Reading nanobody mutations against a Streptomyces SH3 domain-containing protein

Exposed backbone needs hydrogen-bond partners, while aromatic side chains need close-fitting neighbors. The site on this target, an SH3 domain-containing protein from Streptomyces, presents both, so a binder faces a problem of polarity and shape at once. All structures and binding effects described here come from computation rather than experiment.

Target sequence: MRMRAKVVTTIAAGLLAAAGMSAPTAAAVGQDTRAPASGQTVTNTWVYTWTSANIRSCASTQCSINYTVPANYELSAICWAHGQWVSQNGVSHDKWVLLGSGSSWIWGGLLKGNQTGNVPNQC

Starting nanobody: QVQLQESGGGSVQAGGSLRLSCVASGSTSNIRFMDWYRQAPGKQRELVAGIIRSGSTAYGDFVKGRFTISRDNAKNTVYLQMDSLKPEDTAVYYCAAYRKVTDRTYEVYWGHGTQVTVSS

Predicted starting complex, target first:
Amino acid sequence: MRMRAKVVTTIAAGLLAAAGMSAPTAAAVGQDTRAPASGQTVTNTWVYTWTSANIRSCASTQCSINYTVPANYELSAICWAHGQWVSQNGVSHDKWVLLGSGSSWIWGGLLKGNQTGNVPNQC
Amino acid sequence: QVQLQESGGGSVQAGGSLRLSCVASGSTSNIRFMDWYRQAPGKQRELVAGIIRSGSTAYGDFVKGRFTISRDNAKNTVYLQMDSLKPEDTAVYYCAAYRKVTDRTYEVYWGHGTQVTVSS
Repeated sequence: MRMRAKVVTTIAAGLLAAAGMSAPTAAAVGQDTRAPASGQTVTNTWVYTWTSANIRSCASTQCSINYTVPANYELSAICWAHGQWVSQNGVSHDKWVLLGSGSSWIWGGLLKGNQTGNVPNQC
Repeated sequence: QVQLQESGGGSVQAGGSLRLSCVASGSTSNIRFMDWYRQAPGKQRELVAGIIRSGSTAYGDFVKGRFTISRDNAKNTVYLQMDSLKPEDTAVYYCAAYRKVTDRTYEVYWGHGTQVTVSS
């Protein structure tokens, strides 16, 4: 059960905020002390962009862009997976890197280092 | 070991502005960076803005230049200036802080969130 979100995806694993006490309305979510869990340790690889990069909702250039980062931006990476083959700037491969949020992906060709930005483990 | 306190949330009309603050206290010496996230009812939490040690910033695609993140390193505080607010910006806004433990691990800390409500 790995933390993401810049590592907080463990809330998806749900240390469901203990209380379970309030009625489960949308308003209760917004007013509740039910924040994502704090103090969780995350194992990561720090990766760095060499150029401006789109960070996407899945491992494909057809997926929506969650955010964009400039060159030399630092990101927390969890693992890599096969996704869309991309050919850009003389590099061609299908390795995509899952970022700490657990819901954001970058094509490894945008990272300094090897095809996965030196992320060692496959998801 | 780290406590985060958000402030500055509230209700505004569309087109209005709010400024959020997040102050970190406790074992703050190894905080690497701080981010803002938001979560609306029925949606997944999403990055609003991030700032790394160099001062370089990133913004969620939906921001479209309307928000500005800044950090006061001496105070371990990040700010989110939110301008041109829209009803779709209605959400709970969470501050996150990332404390380095080793070169391959960090701890994540979250605030309790502050509600932002933007009415038409």

Numbering runs sequentially along each chain, not by an antibody scheme. Every mutation is in the nanobody, either in its framework or in its binding loops, CDR1 to CDR3. Each step is compared with the baseline, the best design so far.

Is V108G, in CDR3, deleterious to binding? Yes, it is predicted to be, and it is dropped. Valine forms backbone hydrogen bonds with target G39 and Q40, whereas glycine keeps only the G39 link in a shifted pose. Glycine's flexibility probably makes this strand pairing harder to hold.

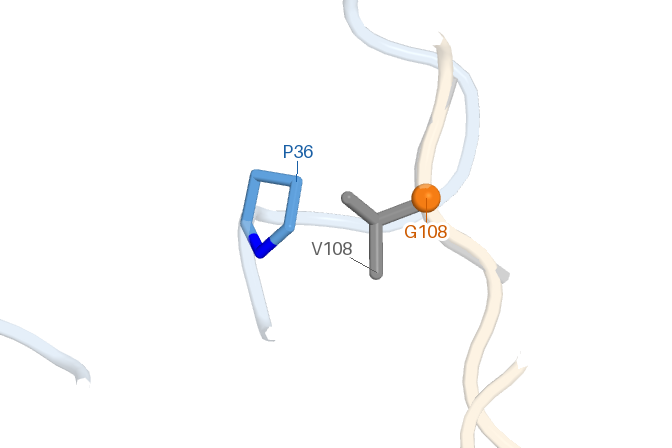
V108G near target P36, with the old binder laid onto the new pose, the old side chain gray, the new one orange and the target blue. Here and below, any dashes link polar atoms that lie close in one sampled model; only those that persist from model to model count as bonds in the text.

True or false: with I52F in CDR2, the nanobody no longer binds as well as the baseline. True; predicted binding is far worse, so isoleucine stays. It rests against target Y73, while the variant cannot be placed reliably. The larger, rigid ring may be hard to accommodate in this particular design.

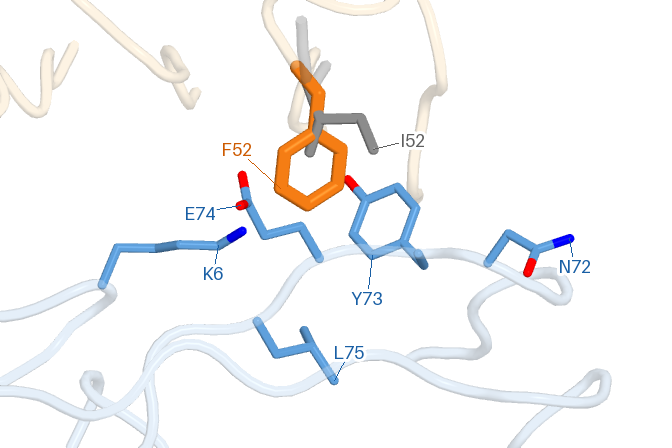
I52F laid onto the earlier pose, near target Y73, E74 and L75.

Assuming the I52M variant were built, would it beat the baseline? Probably not; they are predicted to be about even, and the baseline stands. Methionine keeps the contact with target Y73 and reaches E74 as the pose shifts. A flexible hydrophobic chain seems acceptable here without adding much.

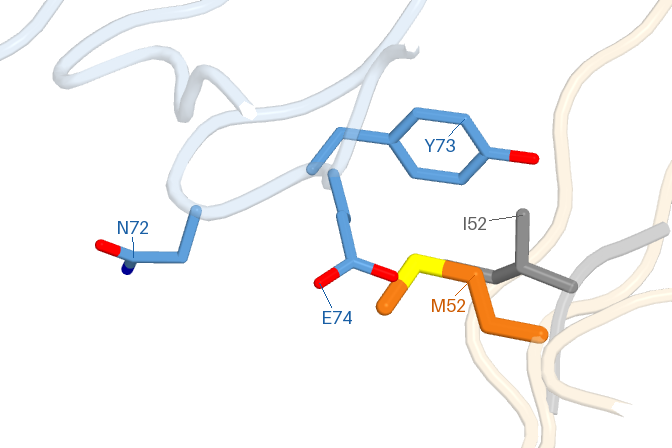
I52M beside target N72, Y73 and E74.

Is Y109K, in CDR3, bad news for binding? No, the prediction is neutral, and the mutation is not kept. Tyrosine lies against target S38 and G39, which lysine only grazes. The shifted pose may compensate, since binder Y106 gains a hydrogen bond to the target G100 backbone and binder E107 meets target G39.

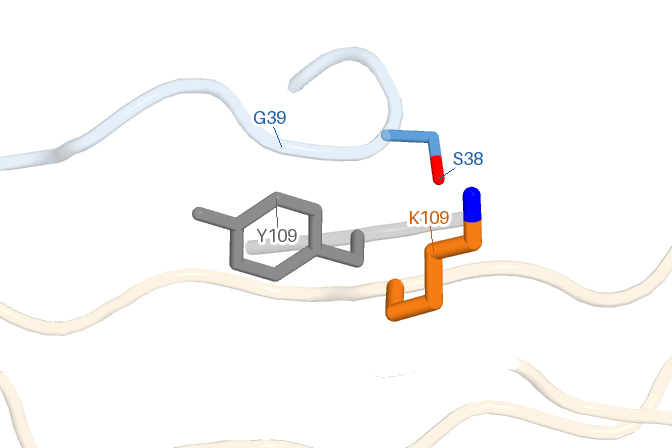
Y109K beside target S38 and G39.

Does a variant with A58V in CDR2 and D103R in CDR3 lose affinity? Yes, a large loss is predicted, and both are discarded. In the baseline, A58 touches target Y73 and D103 hardly reaches target W46. The variant has no dependable pose, so neither the added branching nor the charge reversal can be singled out.

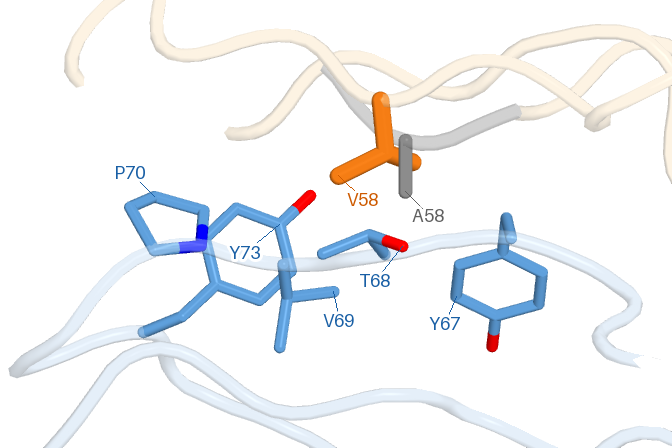
A58V among target Y67, V69 and Y73.

Is A58M on its own harmful to binding? Yes, modelled binding weakens, and alanine stays. Methionine extends the contact from target Y73 to Y67 and V69, but the pose moves. A small residue may let this face sit more comfortably, even though it touches less.

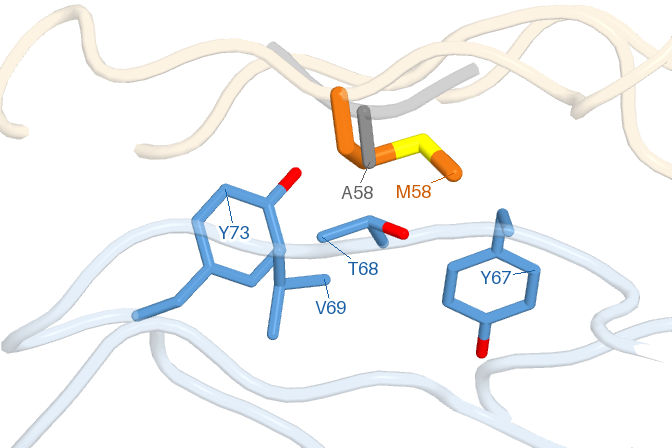
A58M among target Y67, T68, V69 and Y73.

True or false: G50I in CDR2 with E107D in CDR3 leaves binding weaker than the baseline's. True, far weaker by prediction, so neither is kept. G50 sits at the edge of contact with target Y73, as E107 does with target G39 to T41. No trustworthy pose emerges for the variant. Crowding at position 50 is plausible, but the two effects cannot be separated.

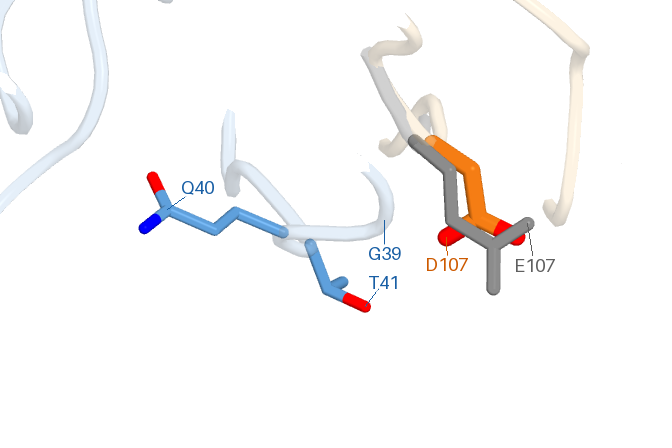
E107D laid onto the earlier pose, beside target G39, Q40 and T41.

If Y106A were built into CDR3, would it beat the baseline? Most likely, yes; predicted binding improves, and this becomes the baseline. Tyrosine contacts target V42, N44, W46 and S76, hydrogen-bonding to the last. Alanine retains the backbone pairing with V42 and the W46 contact, and adds a backbone hydrogen bond to N44. As the pose shifts, binder F33 reaches target L75 and binder Y98 reaches target S76. Removing the ring apparently lets its neighbors settle in.

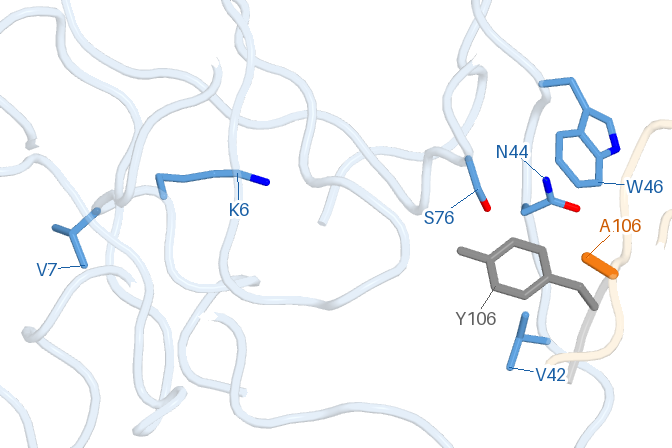
Y106A among target V42, N44, W46 and S76.

Is F33D in CDR1, together with G50A, bad news? Yes, computed binding suffers, and both are dropped. Phenylalanine lies against target W46, L75 and S76, whereas aspartate puts a negative charge near target E74. Position 50 still only brushes target Y73, and binder S56 and A58 lose that ring in the altered pose. Repulsion and lost packing are likely causes, though G50A may contribute.

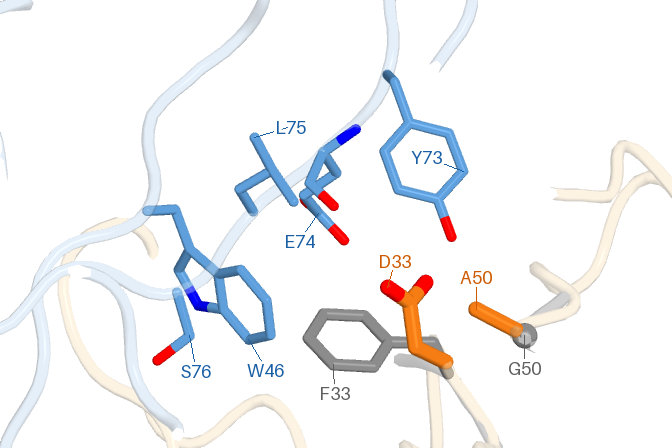
F33D and G50A with target W46, Y73, E74 and L75.

Does the F33I variant lose affinity? No, it gains predicted affinity and becomes the baseline. Isoleucine keeps target W46 and L75 while giving up S76. The contacts alone do not explain the gain, though a more compact hydrophobic group may fit better.

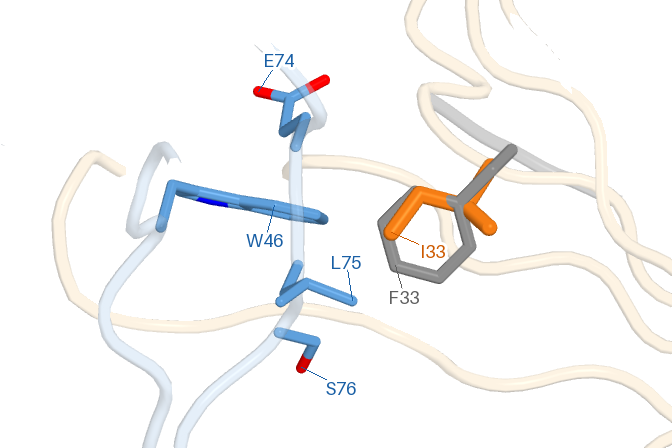
F33I beside target W46, E74, L75 and S76.

Is Y109F deleterious to binding? No, it is computed to be neutral, and tyrosine stays. Either ring rests on target G39, suggesting that the hydroxyl contributes little.

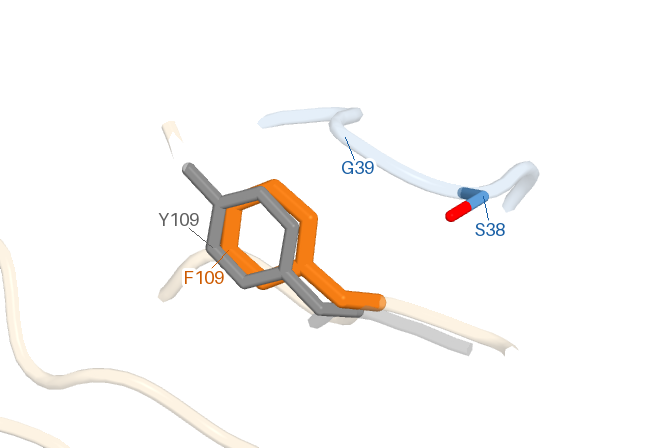
Y109F beside target S38 and G39.

True or false: with I33T and the CDR3 mutation Y98F, the nanobody falls behind the baseline. True; it is expected to bind less well, and neither is kept. Threonine only skims target W46 and E74, losing isoleucine's packing against W46 and L75. Binder F98 retains target W46 and S76 and adds G100. Lost hydrophobic contact at position 33 is the likelier cause, but it is not isolated.

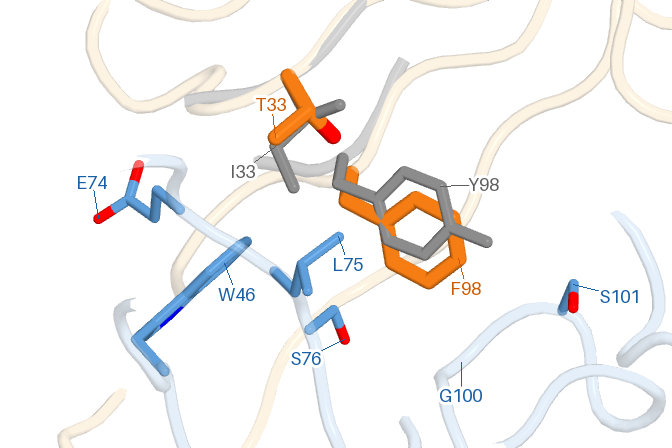
I33T and Y98F with target W46, L75, S76 and G100.

Would a Y109N variant, once built, outdo the baseline? Probably not; the two are modelled as about even, so nothing changes. Asparagine trades ring packing on target G39 for a hydrogen bond to its backbone, and binder E107 also meets G39. Position 109 appears to accept quite different chemistries.

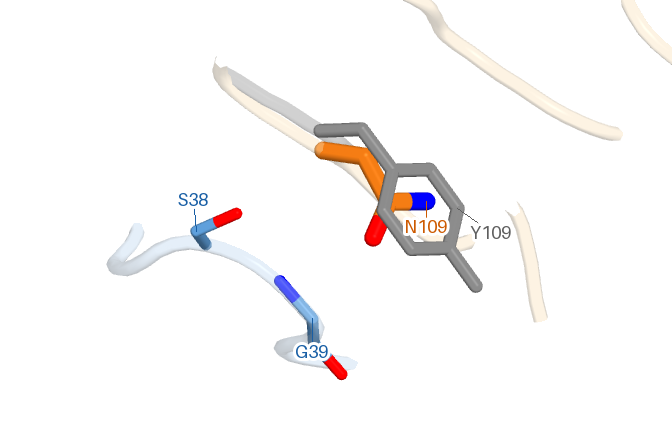
Y109N beside target S38 and G39.

Is V108Q bad news for binding? No, the predicted effect is neutral, and valine remains. Glutamine loses valine's contact with target P36 but hydrogen-bonds to the target G100 backbone. Unlike glycine, it preserves pairing with both target G39 and Q40, which suggests that backbone geometry matters most here.

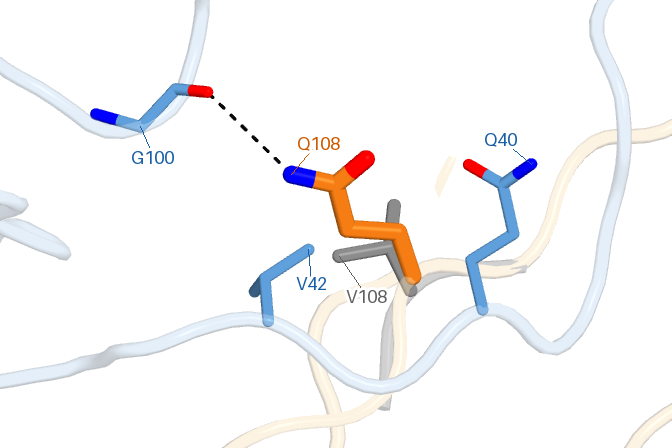
V108Q near target Q40, V42 and G100, with the old binder laid onto the new pose.

Does combining I52F and S56K in CDR2 cost affinity? No, predicted affinity is preserved, though the baseline stands. F52 keeps target Y73 and exchanges E74 for Y67 and L75. K56 retains serine's contact with target Y73, adds V69 and hydrogen-bonds to the T68 backbone. The pose shifts, bringing new framework hydrogen bonds but parting binder I33 from target L75. I52F fares far worse alone in the starting design, so its tolerance here may reflect S56K, the intervening mutations or both.

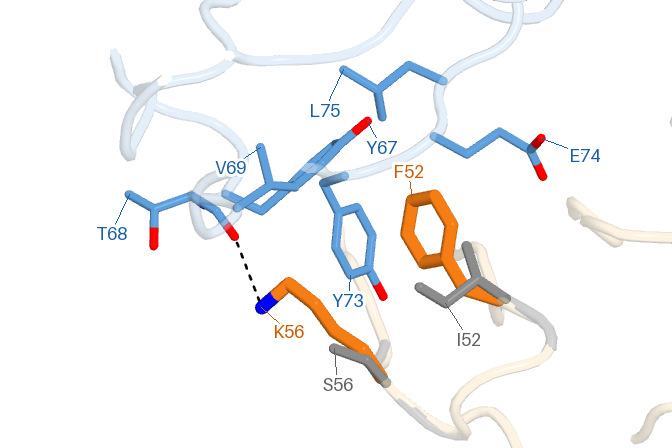
I52F and S56K near target Y67, T68, Y73 and L75, with the old binder laid onto the new pose.

Is R104T, in CDR3, detrimental to binding? No, it is predicted to be neutral, and arginine stays. The pose moves and contact with target P120 disappears, but backbone pairing with target N44 survives. That pairing, available to either residue, may be this position's main contribution.

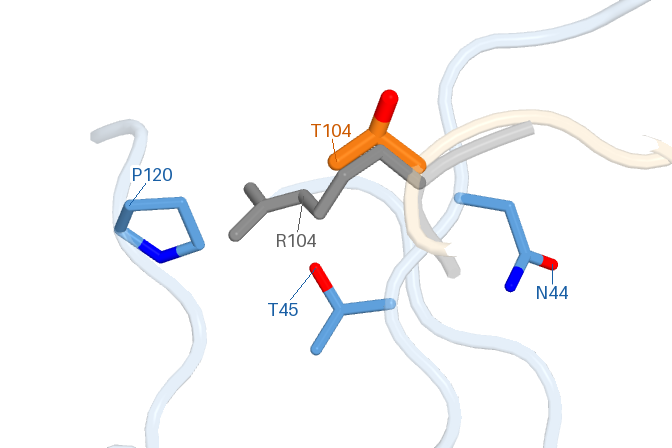
R104T beside target N44, T45 and P120.

True or false: with T105M and E107T in CDR3, the nanobody no longer matches the baseline's binding strength because it binds more weakly. False; it is predicted to bind better, and both are kept. M105 preserves threonine's contact with target T41 and adds a backbone hydrogen bond to N44. Where glutamate hardly engages, T107 rests on target G39 and hydrogen-bonds to T41. The framework also gains contacts with target A35, P36 and I65. The pair may seat CDR3 better along the strand, but neither earns the credit alone.

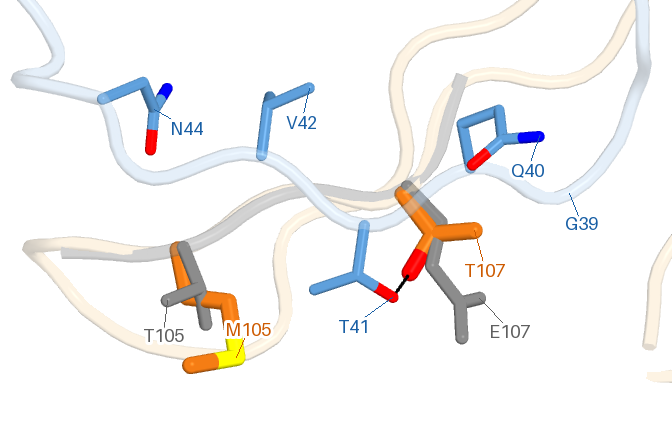
T105M and E107T along target G39, T41, V42 and N44.

The best design overall carries F33I, T105M, Y106A and E107T. It has a confidently modelled interface and is predicted to bind far better than the start.

Final nanobody: QVQLQESGGGSVQAGGSLRLSCVASGSTSNIRIMDWYRQAPGKQRELVAGIIRSGSTAYGDFVKGRFTISRDNAKNTVYLQMDSLKPEDTAVYYCAAYRKVTDRMATVYWGHGTQVTVSS

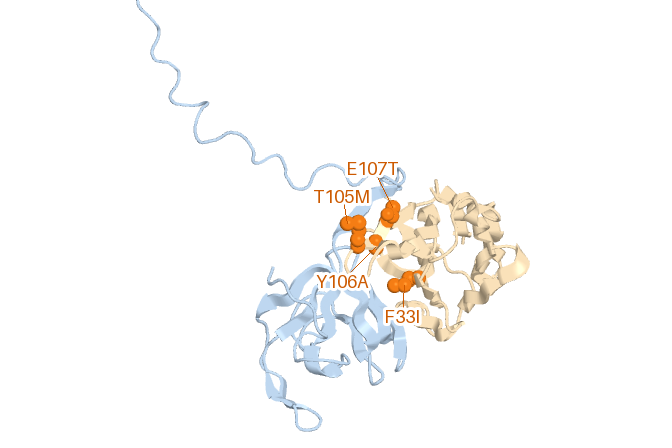
The whole final complex, with the target pale blue, the binder pale orange and side chains that differ from the start as orange spheres.

The predictions favor a CDR3 that pairs with the target's strand, using the backbone at binder positions 104, 106 and 108 to meet target N44, V42, Q40 and G39. They prefer small alanine to tyrosine at 106, methionine at 105 together with threonine at 107, and valine or glutamine to glycine at 108. Position 104 accepts arginine or threonine, and 109 accepts aromatic, polar or positively charged side chains.

Against target W46 and L75, they favor a compact hydrophobic residue at binder position 33, with binder Y98 also against W46 and binder R32 forming a salt bridge to target E74. Around target Y73, they favor isoleucine or methionine at binder position 52, where phenylalanine depends on context, and retaining the small G50 and A58. They argue against glycine at 108 and added bulk at 58. Less certainly, because the evidence comes from paired mutations, they also argue against enlarging position 50 or placing a polar or acidic residue at 33.